# Designing a nanobody against the PpiC domain of SurA

A protein surface that mixes small nonpolar side chains, exposed backbone and scattered charges poses a chemical problem: a binder must cover the greasy parts without stranding polar groups away from water. The site here is such a surface, a mostly helical patch on the PpiC domain of the chaperone SurA from *Cupriavidus metallidurans*.

Target sequence: PTEFNVAQILVRVPEDASDAQKAQLKTKAEGLLKQVQGGADFAELAKANSEAPEASQGGSLGFREIGRLPAVFANAVVDLQPGAVVPEVLESANGFHVVKLVS

Starting nanobody (VHH): QVQLQESGGGLVQAGGSLRLSCAASGITSDIALMAWYRQTPGKQRERIAIIISDGDTDYVDSVKGRFTISRDDAKNTMYLQMNSLIPEDTAVYYCNLGTVDGDEFKRFWGRGTQVTVSS

Computed backbone of the complex, before any changes:
Amino acid sequence: PTEFNVAQILVRVPEDASDAQKAQLKTKAEGLLKQVQGGADFAELAKANSEAPEASQGGSLGFREIGRLPAVFANAVVDLQPGAVVPEVLESANGFHVVKLVS
Amino acid sequence: QVQLQESGGGLVQAGGSLRLSCAASGITSDIALMAWYRQTPGKQRERIAIIISDGDTDYVDSVKGRFTISRDDAKNTMYLQMNSLIPEDTAVYYCNLGTVDGDEFKRFWGRGTQVTVSS
């Protein structure tokens, strides 16, 4: 298949966040990553915690070709096996992301 | 058949620069991504830079700000400009191409080029 189903949990960092606020938000994202790595249901954590528009859909971005993903996600998932969680929190201009390659 | 040829590697002093090239031939499908990987002995191959079809890029933290990936679509060639090199950058560097052909995503690898950064 040429399409990837990537899901995310976004912890948003406002543009005016202080360094201390950004550090706290990164710690929150890292806590969510640890929960997923420990077996928590990714879709339910996304519904409860994600600040991205797709939160209510379990964080799924839908199926997309790798070249149409944001580069930060493509870089993180291109070598993963389906079902794997990216083992580190990713950062973008929007904030911190916990990312899973659903399929 | 798709073939990738890296060039530009070699021995360089710490603080120096190198520019790697990856020339691609035999491409019959749409290019979805191009990437540079590197591998040191005893470690897994690491993707360090990616450029996707719309031209957006991403880098691992260890090279961000020092390395720049780019491409020349007319020549089917990808580049990696490596500045401010440190001994930890010593590795074999591989180019990688991901293509989409109908409903199949395929990956192709170059044979690699050695970069050695002396202290």
């Amino acid at each position: 298949p040429t399409e990837f189903n990537v899901a995310q949990i976004l912890v948003r960092v406002p543009e005016d966040a202080s360094d201390a606020q950004k550090a706290q938000l990164k710690t929150k994202a890292e806590g969510l990553l640890k929960q997923v790595q420990g077996g928590a249901d990714f879709a339910e954590l996304a519904k409860a915690n994600s600040e991205a528009p797709e939160a209510s859909q379990g964080g799924s971005l839908g199926f997309r070709e790798i070249g149409r993903l944001p580069a930060v996600f493509a870089n993180a998932v291109v070598d993963l096996q389906p079902g794997a969680v990216v083992p580190e929190v990713l950062e973008s201009a929007n904030g911190f992301h916990v990312v899973k390659l659903v399929s | 058949q798709v073939q990738l040829q890296e060039s530009g590697g070699g021995l360089v002093q710490a603080g120096g620069s190198l520019r790697l090239s990856c020339a691609a031939s035999g491409i019959t499908s749409d290019i979805a991504l191009m990437a540079w990987y590197r591998q040191t002995p005893g470690k897994q191959r690491e993707r360090i830079a990616i450029i996707i079809s719309d031209g957006d890029t991403d880098y691992v933290d260890s090279v961000k700000g020092r390395f720049t990936i780019s491409r020349d679509d007319a020549k089917n060639t990808m580049y990696l400009q490596m500045n401010s090199l440190i001994p930890e950058d010593t590795a074999v560097y591989y180019c990688n191409l991901g293509t989409v052909d109908g409903d199949e995503f395929k990956r192709f690898w170059g044979r690699g080029t050695q970069v050695t950064v002396s202290s």

All structures and outcomes here are computed predictions, not measurements. Numbering runs sequentially along each chain rather than by an antibody scheme. Every swap is in the binder, and each mutant is built from and compared with the current lead, initially the starting nanobody.

## Mutant 1

Q: What does p.Ala32Gln + p.Gly102Asn + p.Arg107Ala do to the starting nanobody?

A: It is predicted to diminish binding sharply. Originally, Ala32 in CDR1 grazes target Ile66 and Gly67, while in CDR3 Gly102 skims target Thr2 and Arg107 forms a salt bridge with target Asp79. The mutant has no reliable modelled placement. Losing the charge pair is a plausible cause, though the swaps cannot be separated.

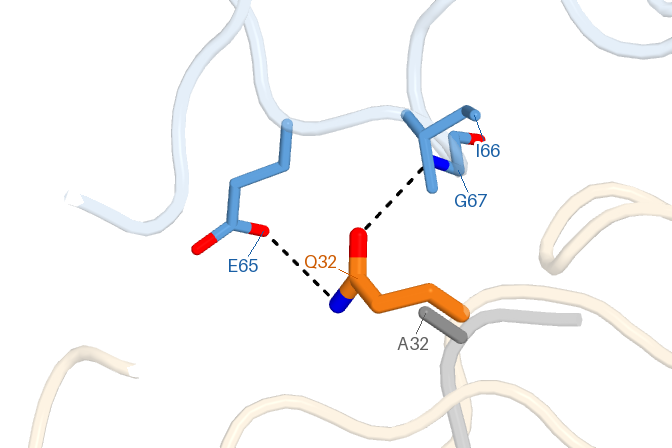
The p.Ala32Gln swap beside target Glu65, Ile66 and Gly67, with the old side chain gray, the new one orange and target residues blue. Here and below, any dashes link polar atoms that lie close in one sampled model; the discussion ignores those that don't recur across predictions.

## Mutant 2

Q: How does p.Ile52Thr + p.Asp54Thr, in CDR2, compare?

A: This is a better predicted binder and becomes the current lead. Thr52 rests against target Gly67 and Ala71 as isoleucine does, and Thr54 adds a faint touch on target Arg68 to that on Gly67. Binder Ser53 gains a backbone-to-backbone hydrogen bond with Gly67, although some packing on target Phe4, Ala74 and Val78 disappears. The threonines may together let the loop settle against exposed backbone.

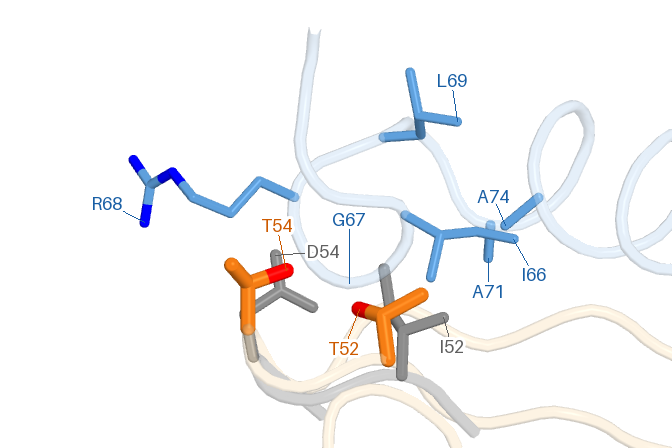
The p.Ile52Thr + p.Asp54Thr swaps near target Gly67, Arg68 and Ala71.

## Mutant 3

Q: What follows from p.Asp103Ser + p.Phe105Ser in CDR3?

A: A much weaker binder is expected. Binder Phe105 normally lies against target Ile66 and Val78. Ser105 instead meets target Phe4 and Phe63, hydrogen-bonding to their backbones, and position 103 loses its light touch on target Pro1 and Thr2. Binder Leu33 also leaves Val78. The new polar contacts probably cannot replace a ring covering a nonpolar patch.

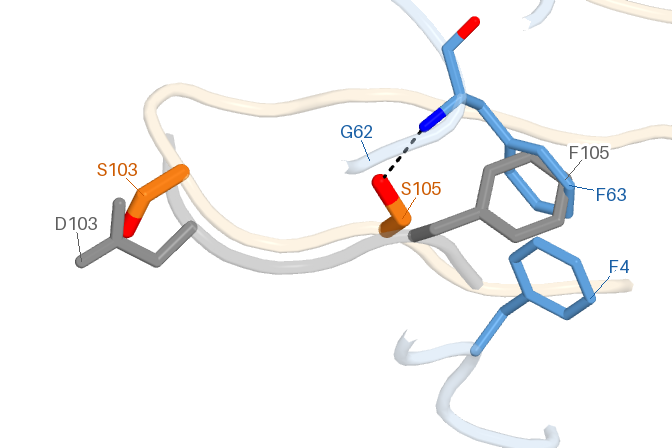
The p.Asp103Ser + p.Phe105Ser swaps near target Phe4, Gly62 and Phe63, with the old binder laid onto the new pose.

## Mutant 4

Q: What happens with p.Leu33Trp + p.Asp56Tyr?

A: The pair is computed to be highly unfavorable. In the current lead, CDR1's Leu33 nestles against target Ile66 and Val78, and CDR2's Asp56 touches target Ala71 and hydrogen-bonds to its backbone. With both enlarged, no dependable pose emerges. Either aromatic side chain could be too bulky.

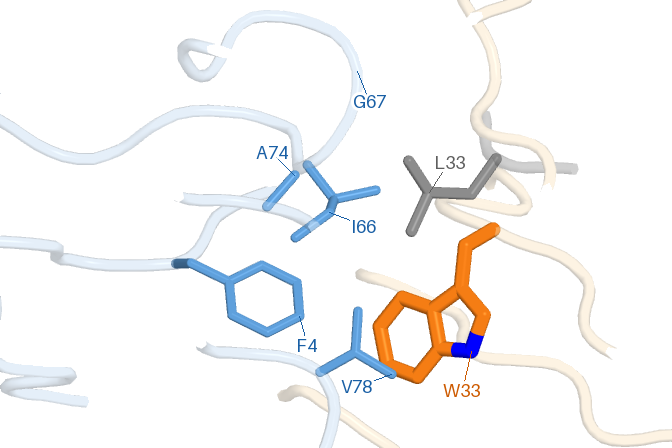
The p.Leu33Trp swap near target Phe4, Ile66 and Val78.

## Mutant 5

Q: How do the charge changes in p.Thr54Asp + p.Glu104Lys play out?

A: They give a far poorer predicted binder. Where CDR2's Thr54 only brushes the target, Asp54 packs against target Arg68 and forms a salt bridge. In CDR3, Lys104 grazes target Thr2 just as glutamate does. These contacts do not explain the loss, and a new salt bridge evidently guarantees nothing.

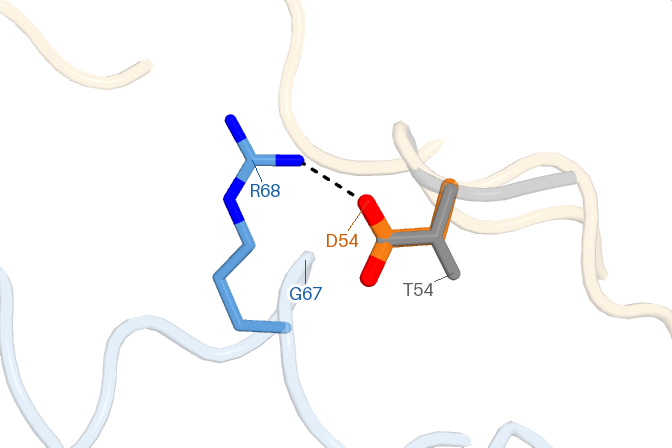
The p.Thr54Asp swap beside target Gly67 and Arg68.

## Mutant 6

Q: What is the effect of p.Leu33Val + p.Asp58Asn?

A: The mutant is expected to be a weaker binder. The shorter Val33 still reaches target Ile66 but misses Val78. In CDR2, Asn58 keeps aspartate's packing on target Ala71, Val72 and Asn75 but lacks its hydrogen bond to Asn75. Either loss might matter, even though binder Ile50 regains contact with target Ala74.

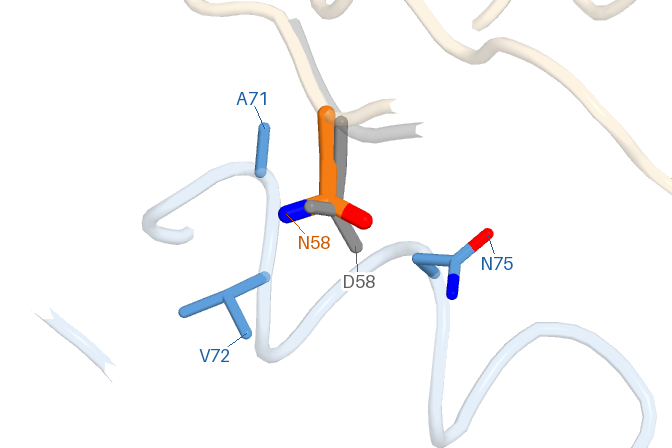
The p.Asp58Asn swap against target Ala71, Val72 and Asn75.

## Mutant 7

Q: How does p.Thr54Gly + p.Asp56Asn + p.Val100Ile fare?

A: Predicted binding diminishes greatly. The swaps alter Thr54 at the interface rim, Asp56 on the backbone of target Ala71, and CDR3's Val100 against target Thr2 and Glu65. No trustworthy complex results. Glycine may loosen CDR2, or neutral asparagine may hold the backbone less well than a carboxylate.

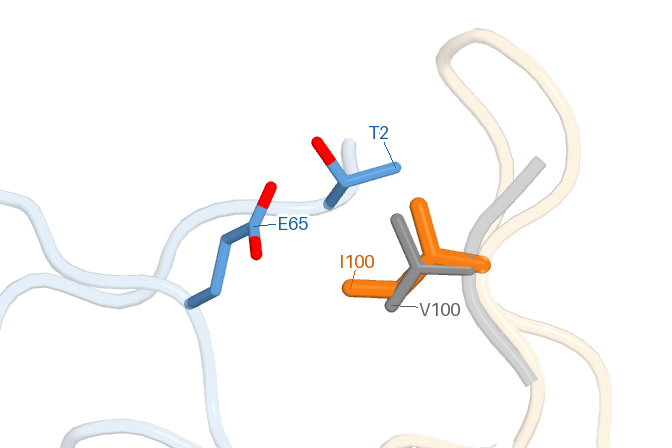
The p.Val100Ile swap beside target Thr2 and Glu65.

## Mutant 8

Q: What comes of p.Leu33Val + p.Asp56Glu?

A: This is a much poorer predicted binder. Val33 again falls short of target Val78. Glu56 keeps the hydrogen bond to target Ala71 and also touches target Pro70, while packing returns elsewhere on target Phe4, Ala74 and Val78. The contacts hardly explain so large a drop. Since mutant 6 shares Val33 and suffers less, the extra length at position 56 is a suspect.

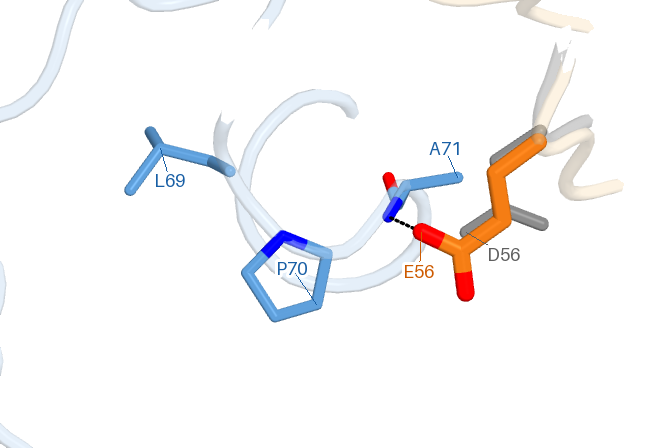
The p.Asp56Glu swap beside target Leu69, Pro70 and Ala71.

## Mutant 9

Q: What does p.Ile50Val + p.Asp56Tyr, both in CDR2, bring?

A: The computed effect is strongly unfavorable. Valine shortens a side chain that leans on target Asn75, and tyrosine removes the carboxylate at target Ala71. The pose becomes uncertain, as in mutant 4, which casts suspicion on the shared Tyr56.

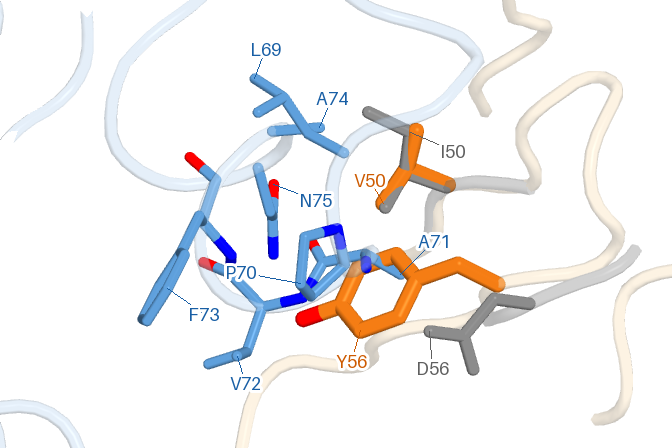
The p.Ile50Val + p.Asp56Tyr swaps near target Ala71, Ala74 and Asn75, with the mutant laid onto the earlier design's pose.

## Mutant 10

Q: How does the interface respond to p.Thr52Trp + p.Asp56Trp + p.Arg107Asn?

A: Binding is expected to be far weaker. Tryptophans replace small residues lying against target Gly67 and Ala71, and asparagine cannot form Arg107's salt bridge with target Asp79. With no credible pose to inspect, crowding and the lost charge both remain possible causes.

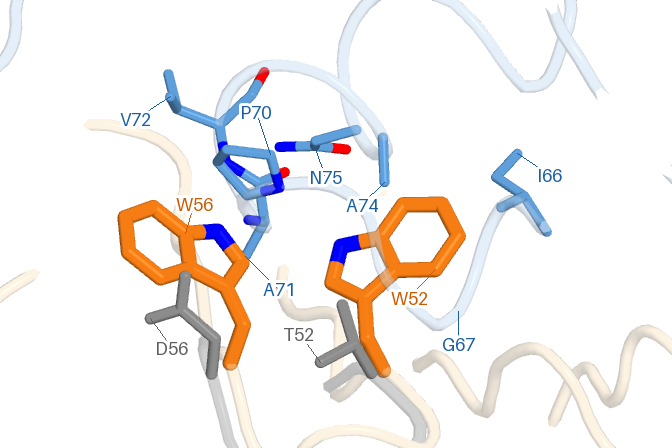
The p.Thr52Trp + p.Asp56Trp swaps near target Gly67, Pro70 and Ala71, with the mutant laid onto the earlier design's pose.

## Mutant 11

Q: What results from p.Asp56Tyr + p.Thr57Asp?

A: The swaps are predicted to diminish binding severely. They shift the carboxylate from position 56, where it bonds to target Ala71, to position 57, where threonine only skims that residue. The binder again lacks a reliable placement, suggesting that a nearby charge cannot stand in for Asp56.

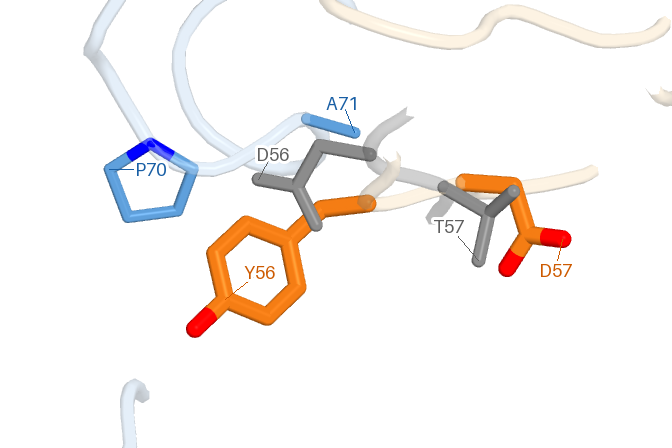
The p.Asp56Tyr + p.Thr57Asp swaps beside target Pro70 and Ala71.

## Mutant 12

Q: What does p.Asp58Phe do on its own?

A: It is predicted to boost binding, and the mutant becomes the current lead. Phe58 covers target Ala71, Val72 and Asn75, as aspartate does, but gives up the hydrogen bond to Asn75. A ring probably suits this largely nonpolar helix face better than a charge that must shed water. That hydrogen bond appears dispensable, which points toward Val33 in mutant 6.

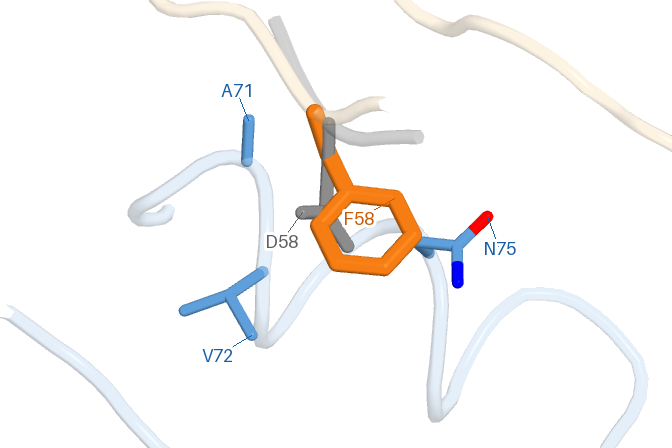
The p.Asp58Phe swap against target Ala71, Val72 and Asn75.

## Mutant 13

Q: Where does p.Thr52Ile + p.Phe58Tyr + p.Val100Phe leave the design?

A: It is a poorer predicted binder. In the current lead, Thr52 hydrogen-bonds to the backbone of target Gly67, which isoleucine's side chain cannot do. Binder Ser53 loses its backbone-to-backbone bond there too, and binder Leu33 and Phe105 leave target Val78. Tyr58 keeps the same neighbors, while Phe100 reaches target Glu65 as well as Thr2. The result fits a role for Thr52's hydroxyl without isolating it.

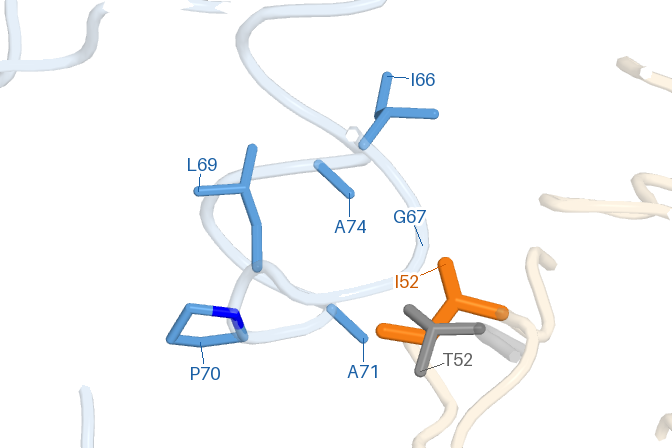
The p.Thr52Ile swap near target Ile66, Gly67 and Ala71.

## Mutant 14

Q: What is the effect of p.Ala32Gly in CDR1?

A: Predicted binding is essentially unchanged, and the current lead stays. Alanine grazes target Ile66 and Gly67, and glycine only the latter. The methyl group seems to contribute little.

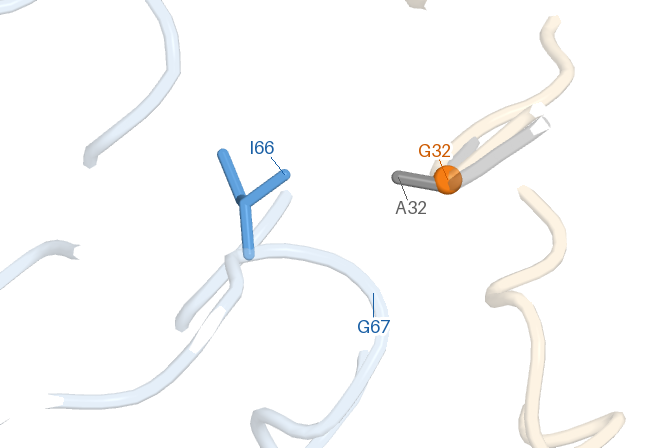
The p.Ala32Gly swap beside target Ile66 and Gly67.

## Mutant 15

Q: How does p.Asp56Met + p.Val100Ser + p.Gly102Ser perform?

A: The combination is computed to be very unfavorable. Met56 lies on target Pro70 and abandons the hydrogen bond to target Ala71. Ser100 keeps only a faint touch on target Thr2, and Ser102 loses glycine's backbone hydrogen bond to it. New bonds from binder Tyr37 to target Asp79 and binder Asp101 to Thr2, plus packing on target Phe4, apparently cannot compensate.

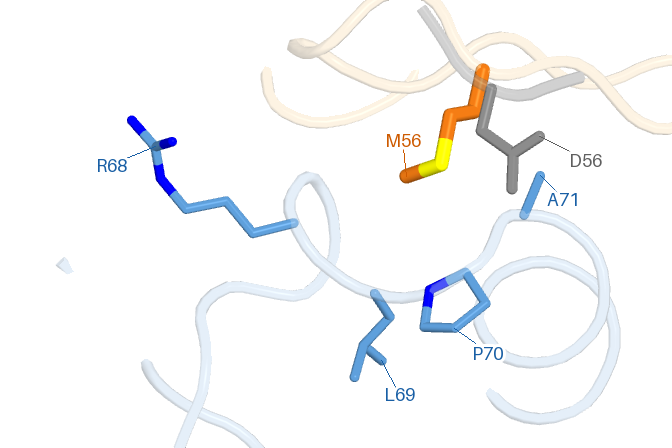
The p.Asp56Met swap near target Arg68, Pro70 and Ala71.

## Mutant 16

Q: What does p.Val100Thr + p.Gly102Ser + p.Glu104Asp do in CDR3?

A: It is expected to be a stronger binder and becomes the current lead. Thr100 preserves valine's packing on target Thr2, Ser102 again forgoes the backbone hydrogen bond, and Asp104 brushes target Pro1 as well as Thr2. The contacts do not explain the gain, and no single swap can claim it. Ser102 is tolerated here, so it is unlikely to account for mutant 15 alone.

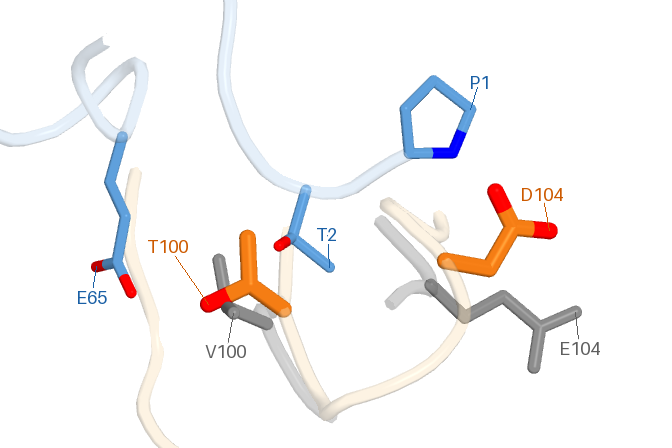
The p.Val100Thr + p.Glu104Asp swaps near target Pro1, Thr2 and Glu65.

## What this target wants

Mutant 16 is the best design overall, a far better predicted binder than the start, with a confidently modelled interface. It carries p.Ile52Thr + p.Asp54Thr + p.Asp58Phe + p.Val100Thr + p.Gly102Ser + p.Glu104Asp.

Final sequence: QVQLQESGGGLVQAGGSLRLSCAASGITSDIALMAWYRQTPGKQRERIAIITSTGDTFYVDSVKGRFTISRDDAKNTMYLQMNSLIPEDTAVYYCNLGTTDSDDFKRFWGRGTQVTVSS

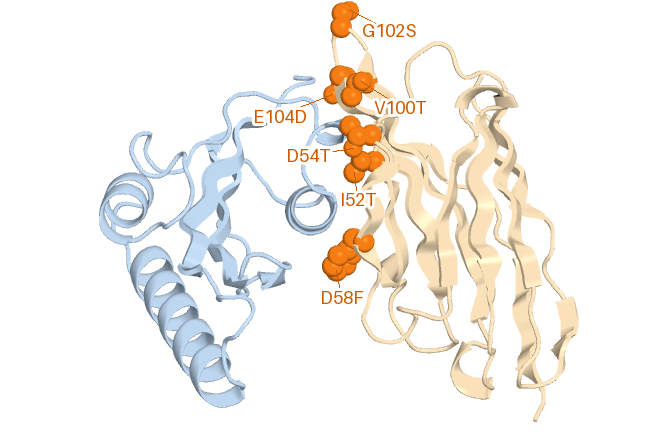
The whole final complex, with the target pale blue, the binder pale orange and side chains that differ from the start as orange spheres.

The predictions favor nonpolar cover from binder Leu33 and Phe105 over target Ile66 and Val78, and from binder Phe58 over target Ala71, Val72 and Asn75. Phe58 is the only gain traced to a single swap.

They also favor short polar side chains against exposed backbone, with binder Thr52 and Ser53 at target Gly67 and binder Asp56 at target Ala71. Framework Arg47 and CDR3's Arg107 pair with target Asp79, and binder Arg47 and Ile50 rest on target Asn75. At the rim, binder Thr54 and Thr100 suit target Arg68 and Thr2, respectively.

Above all, the predictions argue against replacing Asp56: every mutant that does so fares far worse, although each carries other swaps. With the same caveat, they discourage resizing Leu33, adding bulk at position 52, stripping the ring from Phe105 and removing the charge of Arg107.